The hard part of this site is its mixed character. The target, molybdopterin synthase catalytic subunit 2 from Actinomycetes, belongs to an enzyme family that helps build the molybdenum cofactor. It offers a binder a greasy, aromatic strip with two acids set into it, next to a loop with exposed backbone groups. A good partner must cover the first, respect the charge of the second and hydrogen-bond with the third. Every structure and binding effect described here is a computer prediction, not a measurement, and may be mistaken.

Target sequence: MTLVLRAAVTDQPISLADHEELVSHESAGAIVGFVGTIRNHDGGRQVTRLEYSAHPTAAQVLAEVVAEVAEQSSGVRAVAASHRIGVLQIGEAALVAAVAADHRRAAFATCAQLVDTIKERLPVWKHQFFDDGSDEWVGSA

The strip is formed by Trp125, Trp137 and Val138 of the target, with Asp135 and Glu136 as the acids. His55 and Pro56 lie in the neighboring loop, and Pro123 and Gly139 lie at the strand ends. The binder is a nanobody, numbered sequentially along the chain shown.

Starting nanobody sequence: QVQLVESGGGLVQAGGSLRLSCAASGSTSSIFYRGWYRQAPGKQRELVAAIFRGVLISYADSVKGRFTLSRDNAKNTVYLQMNSLKPEDTAVYYCNVIAKRQYWGQGTQVTVSS

In silico complex, binder last:
Amino acid sequence: MTLVLRAAVTDQPISLADHEELVSHESAGAIVGFVGTIRNHDGGRQVTRLEYSAHPTAAQVLAEVVAEVAEQSSGVRAVAASHRIGVLQIGEAALVAAVAADHRRAAFATCAQLVDTIKERLPVWKHQFFDDGSDEWVGSA
Amino acid sequence: QVQLVESGGGLVQAGGSLRLSCAASGSTSSIFYRGWYRQAPGKQRELVAAIFRGVLISYADSVKGRFTLSRDNAKNTVYLQMNSLKPEDTAVYYCNVIAKRQYWGQGTQVTVSS
């Protein structure tokens, strides 16, 4: 049975190291982590900052996604994920996920599925600001 | 580009009802957020109701149970049904949509007399 140890939407800074520590287990042979950071460019344009907004149900949806991925997993001991909202600067973490599993293949596969499913289903959107003074909204994570 | 046409505001007695409409035209296929905001004199603009990706609806606590947001996809229009109106609902109501850009309507006045 795969444990869900965190599924949080927060306006506070998030840390990959914290999530990796949280899912750690003596009997887990592998831990795989993912961090989605704010890059300094998008579509060939320089990004200066980004603001994440969330639908009021975002925390519920994240909990559902993480639980569903955990339930479908095999050889996985624990999972944790957090998504940050509010104003983020370049290099800050927007999304963090960690997966502890018996072996590396299960850890990689489950982490990839978790991240992809969060980005597909989480009802968050972002407002990107570029160095040329322009800005764009994107309706996905 | 997206163009917004708001309608339905007016003067109404407390306890009454109004229905606001916001019709969108132009490049509307990329709209992922539609909402209503309001601004009373001397106050900041505040969210009233919004729909995300056509399915997830949220309301401000002050209007829950009295206001209903709905959508007519054929007319590319969202409606705000406002029931049990109170004097504190008096404000200019603005339609808001977000696609690649954010667009605002011109605003429509709602005045609720006691």

In this first baseline, Phe32 and Tyr33 of CDR1 cover the tryptophan region. From CDR2, Phe52 reaches Pro123 and Trp125, Arg53 hydrogen-bonds to target backbone, and Leu56 and Ser58 meet the His55-Pro56 loop. CDR3 brings Ile98 and Gln102 to Trp137, and Lys100 and Arg101 to the acids. Each mutant below is compared with the baseline of its moment, which changes only when a mutant ranks higher.

## Mutant 1: R101K

The mutation R101K, in CDR3, makes predicted binding stronger, so it is carried forward. Arg101 pairs with the target's Asp135 through a salt bridge and a side-chain hydrogen bond to its backbone. Lys101 does both as well. The positive charge opposite an acid is preserved, but that explains only why nothing is lost; the contacts do not show where the gain comes from.

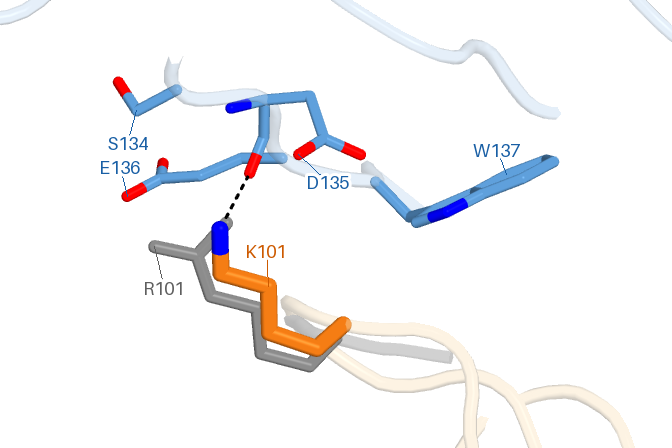
R101K, with the old side chain in gray, the new one in orange and the target's Ser134, Asp135, Glu136 and Trp137 in blue. Dashes in these pictures mark polar contacts in a single prediction; the description keeps to bonds found in a majority of the models.

## Mutant 2: Y33W

Y33W, in CDR1, is predicted to be tolerated: it ranks level with the baseline, which stays as it is. Tyr33 lies against the target's Trp125, and Trp33 does the same, probably because one aromatic ring can stand in for another here. Elsewhere, Arg53 gains a contact with the target's Ser140, while Lys101 loses its salt bridge with Asp135 and Gln102 its contact with Trp137.

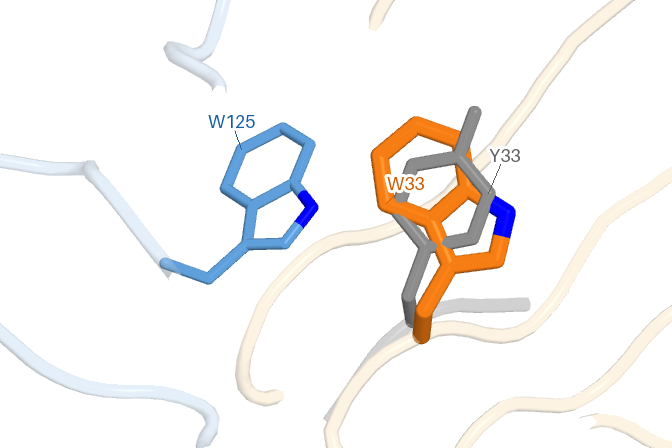
Y33W beside the target's Trp125.

## Mutant 3: F32Y

F32Y, in CDR1, is predicted to be badly damaging, and the baseline is kept. Phe32 touches four target residues: Trp125, Trp137, Val138 and Gly139. Tyr32 keeps three of them but loses Trp137. The two side chains differ only by a hydroxyl group, so the likely problem is a polar group placed where the surroundings are greasy.

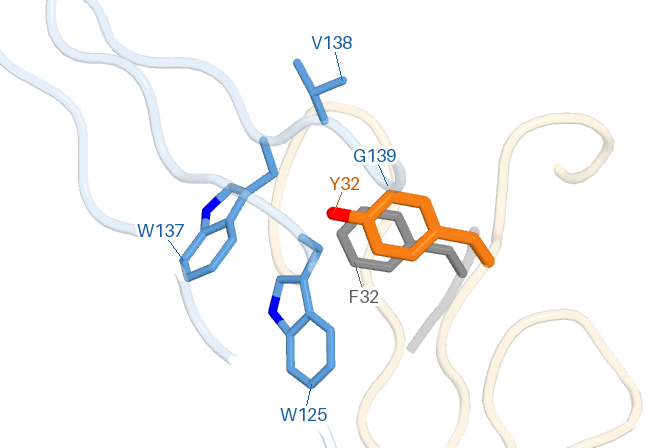
F32Y near the target's Trp125, Trp137, Val138 and Gly139.

## Mutant 4: F32T

With F32T, at the same CDR1 position, computed binding goes down sharply, and Phe32 remains in the baseline. The model does not place this mutant reliably, so no contacts can be read for Thr32. Threonine is small, partly polar and has no ring, which makes it a poor substitute for the broad greasy contact that Phe32 makes with Trp125, Trp137, Val138 and Gly139.

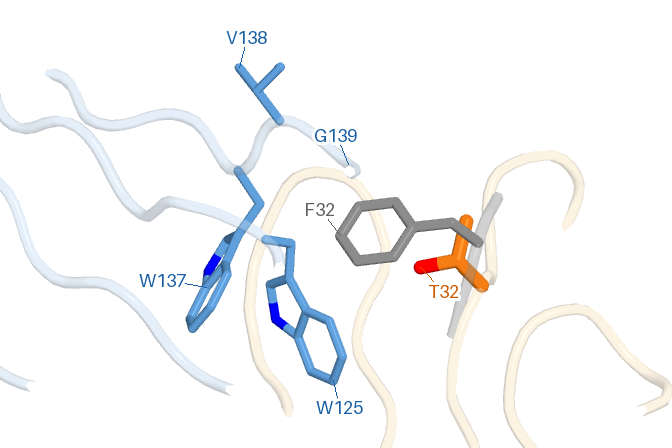
F32T, with the target's Trp125, Trp137, Val138 and Gly139.

## Mutant 5: I98M

I98M, in CDR3, ranks lower than the baseline, which is unchanged. Ile98 rests on the target's Trp137, and Met98 still does. Gln102, nearby in the same loop, loses its own contact with that tryptophan. Both side chains are hydrophobic, so polarity is not the issue; methionine's longer, more flexible chain may simply suit the spot less well.

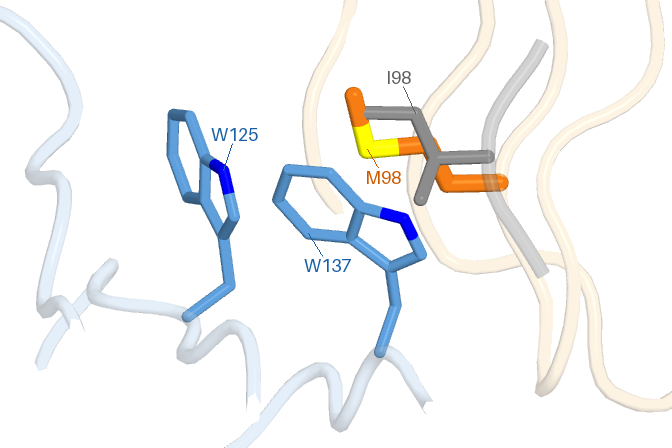
I98M, with the target's Trp125 and Trp137.

## Mutant 6: L56V

L56V, in CDR2, gives weaker predicted binding and is not carried forward. Leu56 sits against the target's His55 and Pro123, whereas Val56 holds no lasting contact with the target. The change spreads: Ser58 loses Pro56, Gln102 loses Trp137, and Arg53 trades the backbone of Gly139 for that of Lys119. Tyr33 gains a contact with His55. Valine is shorter than leucine and branches right beside the backbone, and either trait could be to blame.

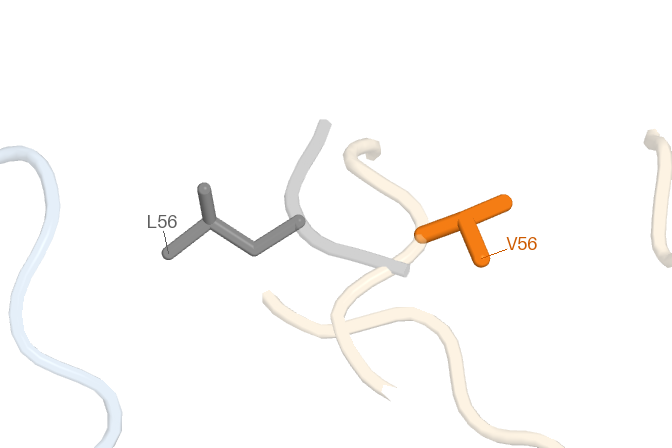
L56V, with the old binder laid onto the new pose; no target residue is close enough to be drawn.

## Mutant 7: L56I

L56I, at the same CDR2 position, is predicted to be damaging, so Leu56 stays in the baseline. Ile56, like Val56, loses the contacts with the target's His55 and Pro123. Ser58 again loses Pro56 and Gln102 loses Trp137, while Tyr33 and the binder's Ile57 move onto His55. Isoleucine is as large as leucine, so size alone cannot explain this; the branch beside the backbone, shared with valine, is the likelier cause.

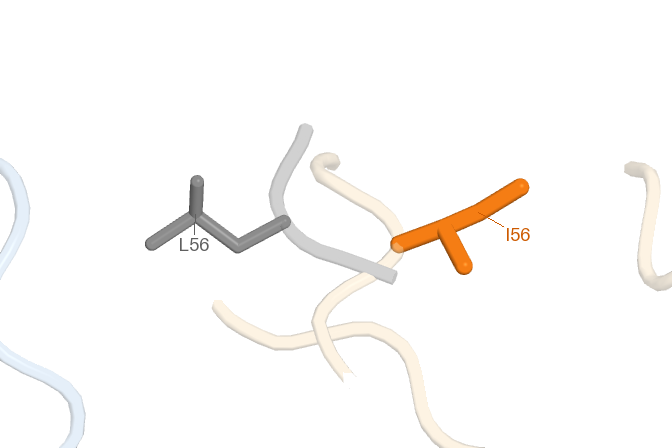
L56I, with the old binder laid onto the new pose; no target residue is close enough to be drawn.

## Mutant 8: F32H

F32H returns to CDR1, and predicted binding is far weaker; the baseline holds. The model finds no dependable placement, so His32 cannot be credited with any contact. Histidine does have an aromatic ring, but a smaller and more polar one than phenylalanine's. That polarity probably sits badly in the greasy surroundings of Trp125, Trp137 and Val138.

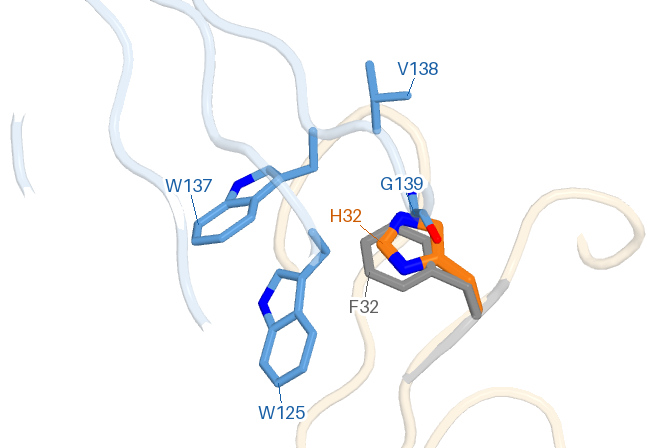
F32H laid onto the earlier design's pose, with the target's Trp125, Trp137, Val138 and Gly139.

## Mutant 9: I98D

I98D, in CDR3, sends computed binding down steeply, and Ile98 is retained. Ile98 gives the target's Trp137 a hydrophobic partner. For Asp98 the modelled position is too uncertain to interpret. The mutation puts a negative charge in a loop that faces the target's own acids, Asp135 and Glu136, so repulsion is a reasonable suspect, along with the loss of a greasy side chain.

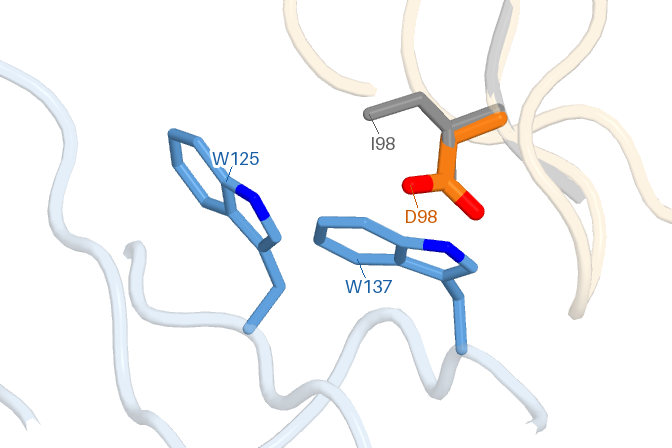
I98D laid onto the earlier design's pose, with the target's Trp125 and Trp137.

## Mutant 10: F52I

F52I, in CDR2, ranks below the baseline and is dropped. Phe52 spans the target's Pro123 and Trp125; Ile52 keeps Trp125, loses Pro123 and picks up His55. Around it, Arg53 gains hydrogen bonds to the backbones of Leu122 and Val124, and Leu47 reaches Pro56. Against that, Leu56 loses His55, Ser58 loses Pro56 and Gln102 loses Trp137. Isoleucine is greasy but smaller and has no ring, so it probably covers this surface less fully.

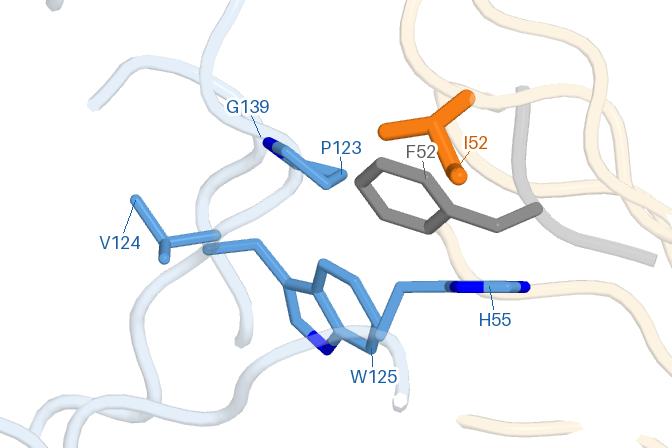
F52I among the target's His55, Pro123, Val124, Trp125 and Gly139.

## Mutant 11: I98R

I98R, in CDR3, is predicted to be damaging, and the baseline does not move. Arg98 still lies on the target's Trp137, as Ile98 does. The binder's Ile57 gains a backbone hydrogen bond to His55, but Lys101 loses its salt bridge with Asp135. A positive charge might seem welcome near two acids. Here it does not pay, perhaps because a charged side chain is a poor replacement for a greasy one against tryptophan.

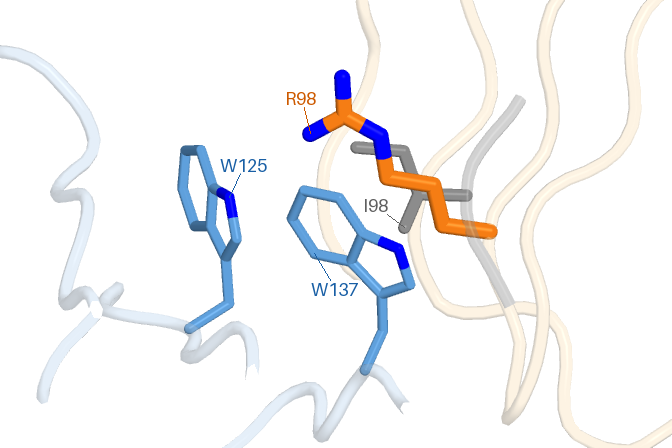
I98R, with the target's Trp125 and Trp137.

## Mutant 12: S58G

S58G, in CDR2, is predicted to be advantageous, and it joins R101K in the new baseline. Ser58 touches the target's Pro56 with its side chain; Gly58 has none, and instead its backbone hydrogen-bonds to His55. Ala50 gains a backbone hydrogen bond to His55 too, Phe52 reaches that same residue, and Leu47 from the framework settles on Pro56. Removing a side chain probably lets the two surfaces come closer together here.

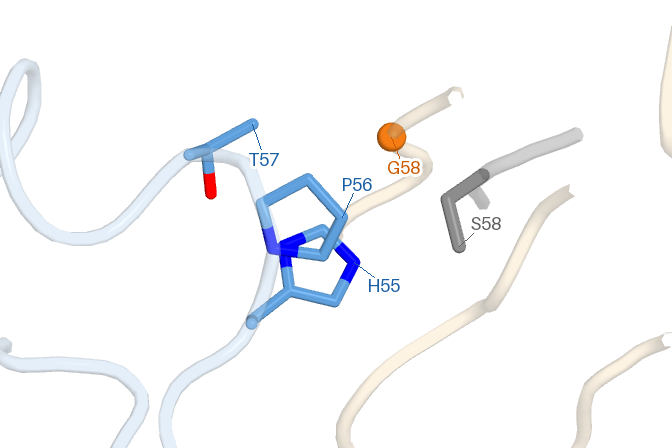
S58G, with the target's His55, Pro56 and Thr57.

## Mutant 13: I98N

I98N, in CDR3, makes predicted binding weaker, so Ile98 stays. In the current baseline Ile98 touches both Trp125 and Trp137 of the target; Asn98 keeps only Trp137. Asparagine is polar without being charged, which suggests that polarity by itself is unwelcome against these tryptophans.

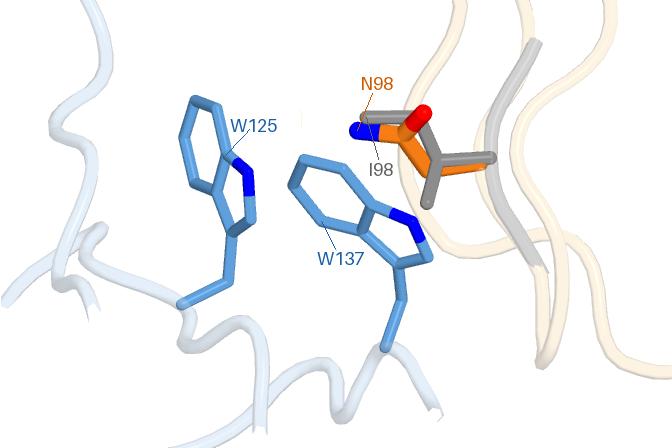
I98N, with the target's Trp125 and Trp137.

## Mutant 14: K100R

K100R, in CDR3, leaves computed binding about where it was, and the baseline is unchanged. Both Lys100 and Arg100 share a backbone-to-backbone hydrogen bond with the target's Trp137. Arg100 adds a salt bridge with Glu136, but it also comes close to the binder's own Arg45, which carries the same charge. The attraction and the repulsion may roughly cancel.

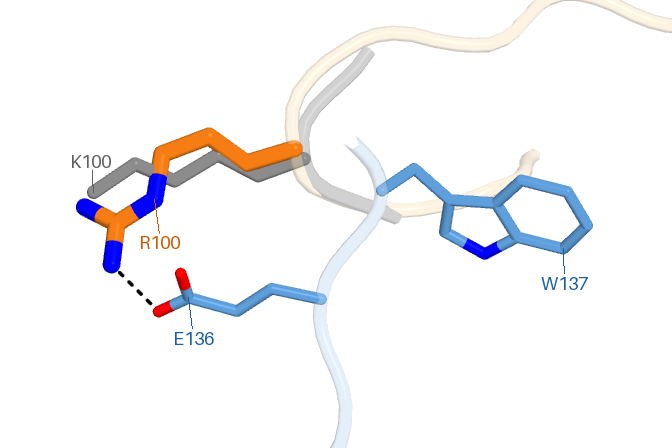
K100R, with the target's Glu136 and Trp137.

## Mutant 15: K101N

K101N, in CDR3, is predicted to be neutral, and Lys101 is kept. Lys101 holds the target's Asp135 by a salt bridge and a hydrogen bond to its backbone. Asn101 is uncharged, gives up both and only grazes Trp137. Losing so much at no predicted cost suggests that this charge pair contributes little overall, though the contacts do not say what makes up for it.

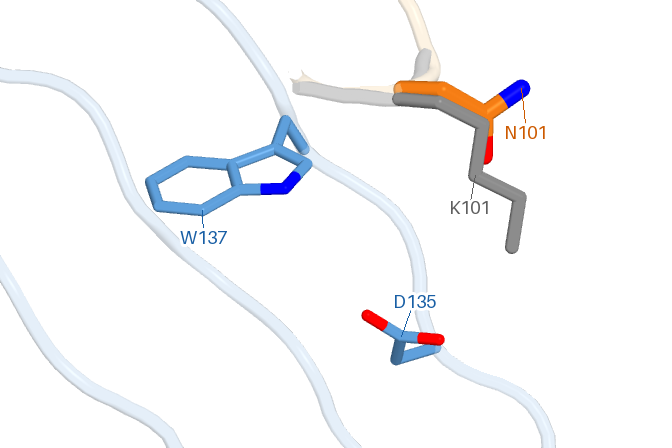
K101N, with the target's Asp135 and Trp137.

## Mutant 16: F32L

F32L, in CDR1, is predicted to be severely damaging, and Phe32 remains. No trustworthy pose emerges for Leu32, so its contacts are unknown. Leucine is as hydrophobic as this spot seems to demand, but it lacks a ring. Greasiness alone therefore appears insufficient beside Trp125 and Trp137; the flat aromatic side chain seems to matter as well.

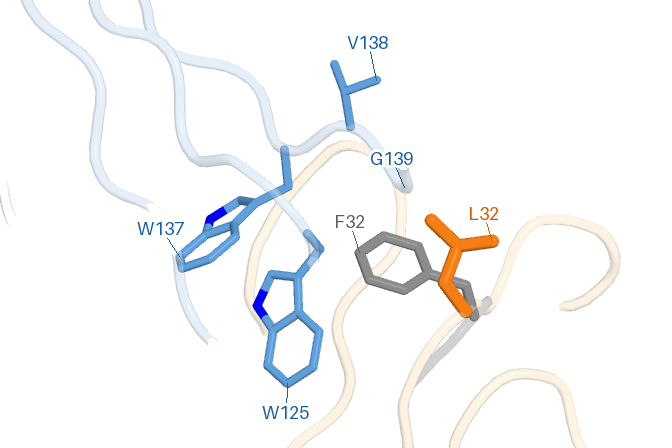
F32L, with the target's Trp125, Trp137, Val138 and Gly139.

## Mutant 17: R53N

For R53N, in CDR2, predicted binding is much weaker, and the baseline stands. The side chain of Arg53 hydrogen-bonds to the backbone of the target's Gly139. Asn53 loses that bond and makes only glancing contact with Glu120, Ser140 and Ala141, probably because it is too short. Ala50 and Leu56 also lose their backbone hydrogen bonds to His55. Tyr33 and Leu47 move onto His55, and Phe52 shifts from it to Leu122.

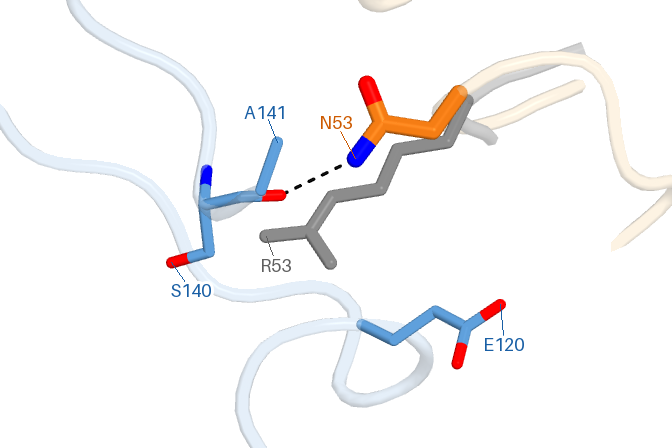
R53N, with the old binder laid onto the new pose and the target's Glu120, Ser140 and Ala141.

## Mutant 18: L56N

L56N, in CDR2, ranks higher than the baseline and is carried forward. Asn56 repeats what Leu56 does: its backbone hydrogen-bonds to the target's His55, and its side chain rests on His55 and Pro123. The contacts therefore do not account for the gain. A polar side chain may simply be more at ease beside His55, and asparagine lacks the branch next to the backbone that valine and isoleucine have.

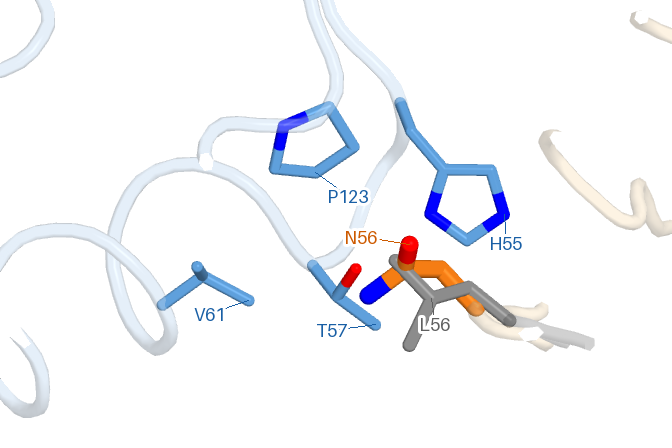
L56N, with the target's His55, Thr57, Val61 and Pro123.

## The final design

The best design is this last mutant, which carries R101K, S58G and L56N. Its predicted binding is much stronger than that of the starting nanobody, and its interface is modelled with confidence.

Final nanobody sequence: QVQLVESGGGLVQAGGSLRLSCAASGSTSSIFYRGWYRQAPGKQRELVAAIFRGVNIGYADSVKGRFTLSRDNAKNTVYLQMNSLKPEDTAVYYCNVIAKKQYWGQGTQVTVSS

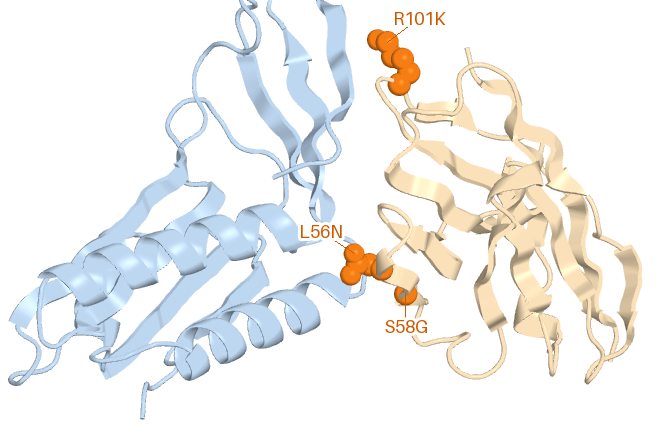
The whole final complex, with the target in pale blue, the binder in pale orange and the side chains that differ from the start as orange spheres.

## What this target wants from a binder

The predictions favor an aromatic, fully greasy side chain at position 32, against the target's Trp125, Trp137, Val138 and Gly139. Phenylalanine is the only residue that works there: tyrosine, histidine, threonine and leucine all cost a great deal. Position 33 is more relaxed, with tyrosine and tryptophan ranking alike on Trp125.

At position 98 they favor isoleucine. Methionine, asparagine and arginine are all worse, and aspartate, which brings a negative charge toward an acidic surface, is worse still. At position 52, phenylalanine outranks isoleucine.

Position 53 seems to need a long side chain able to hydrogen-bond to the backbone of Gly139; arginine does this and asparagine does not. Along the His55-Pro56 loop, the predictions favor glycine at 58 and asparagine at 56, with leucine second at 56 and the branched valine and isoleucine best avoided.

Positive charge near Asp135 and Glu136 is acceptable but less decisive than it looks. Lysine and arginine rank alike at 100. At 101, lysine ranks above arginine, yet asparagine ranks level with lysine. A new binder should therefore secure the aromatic and greasy contacts first, then the hydrogen bonds to the loops, and leave the salt bridges for last.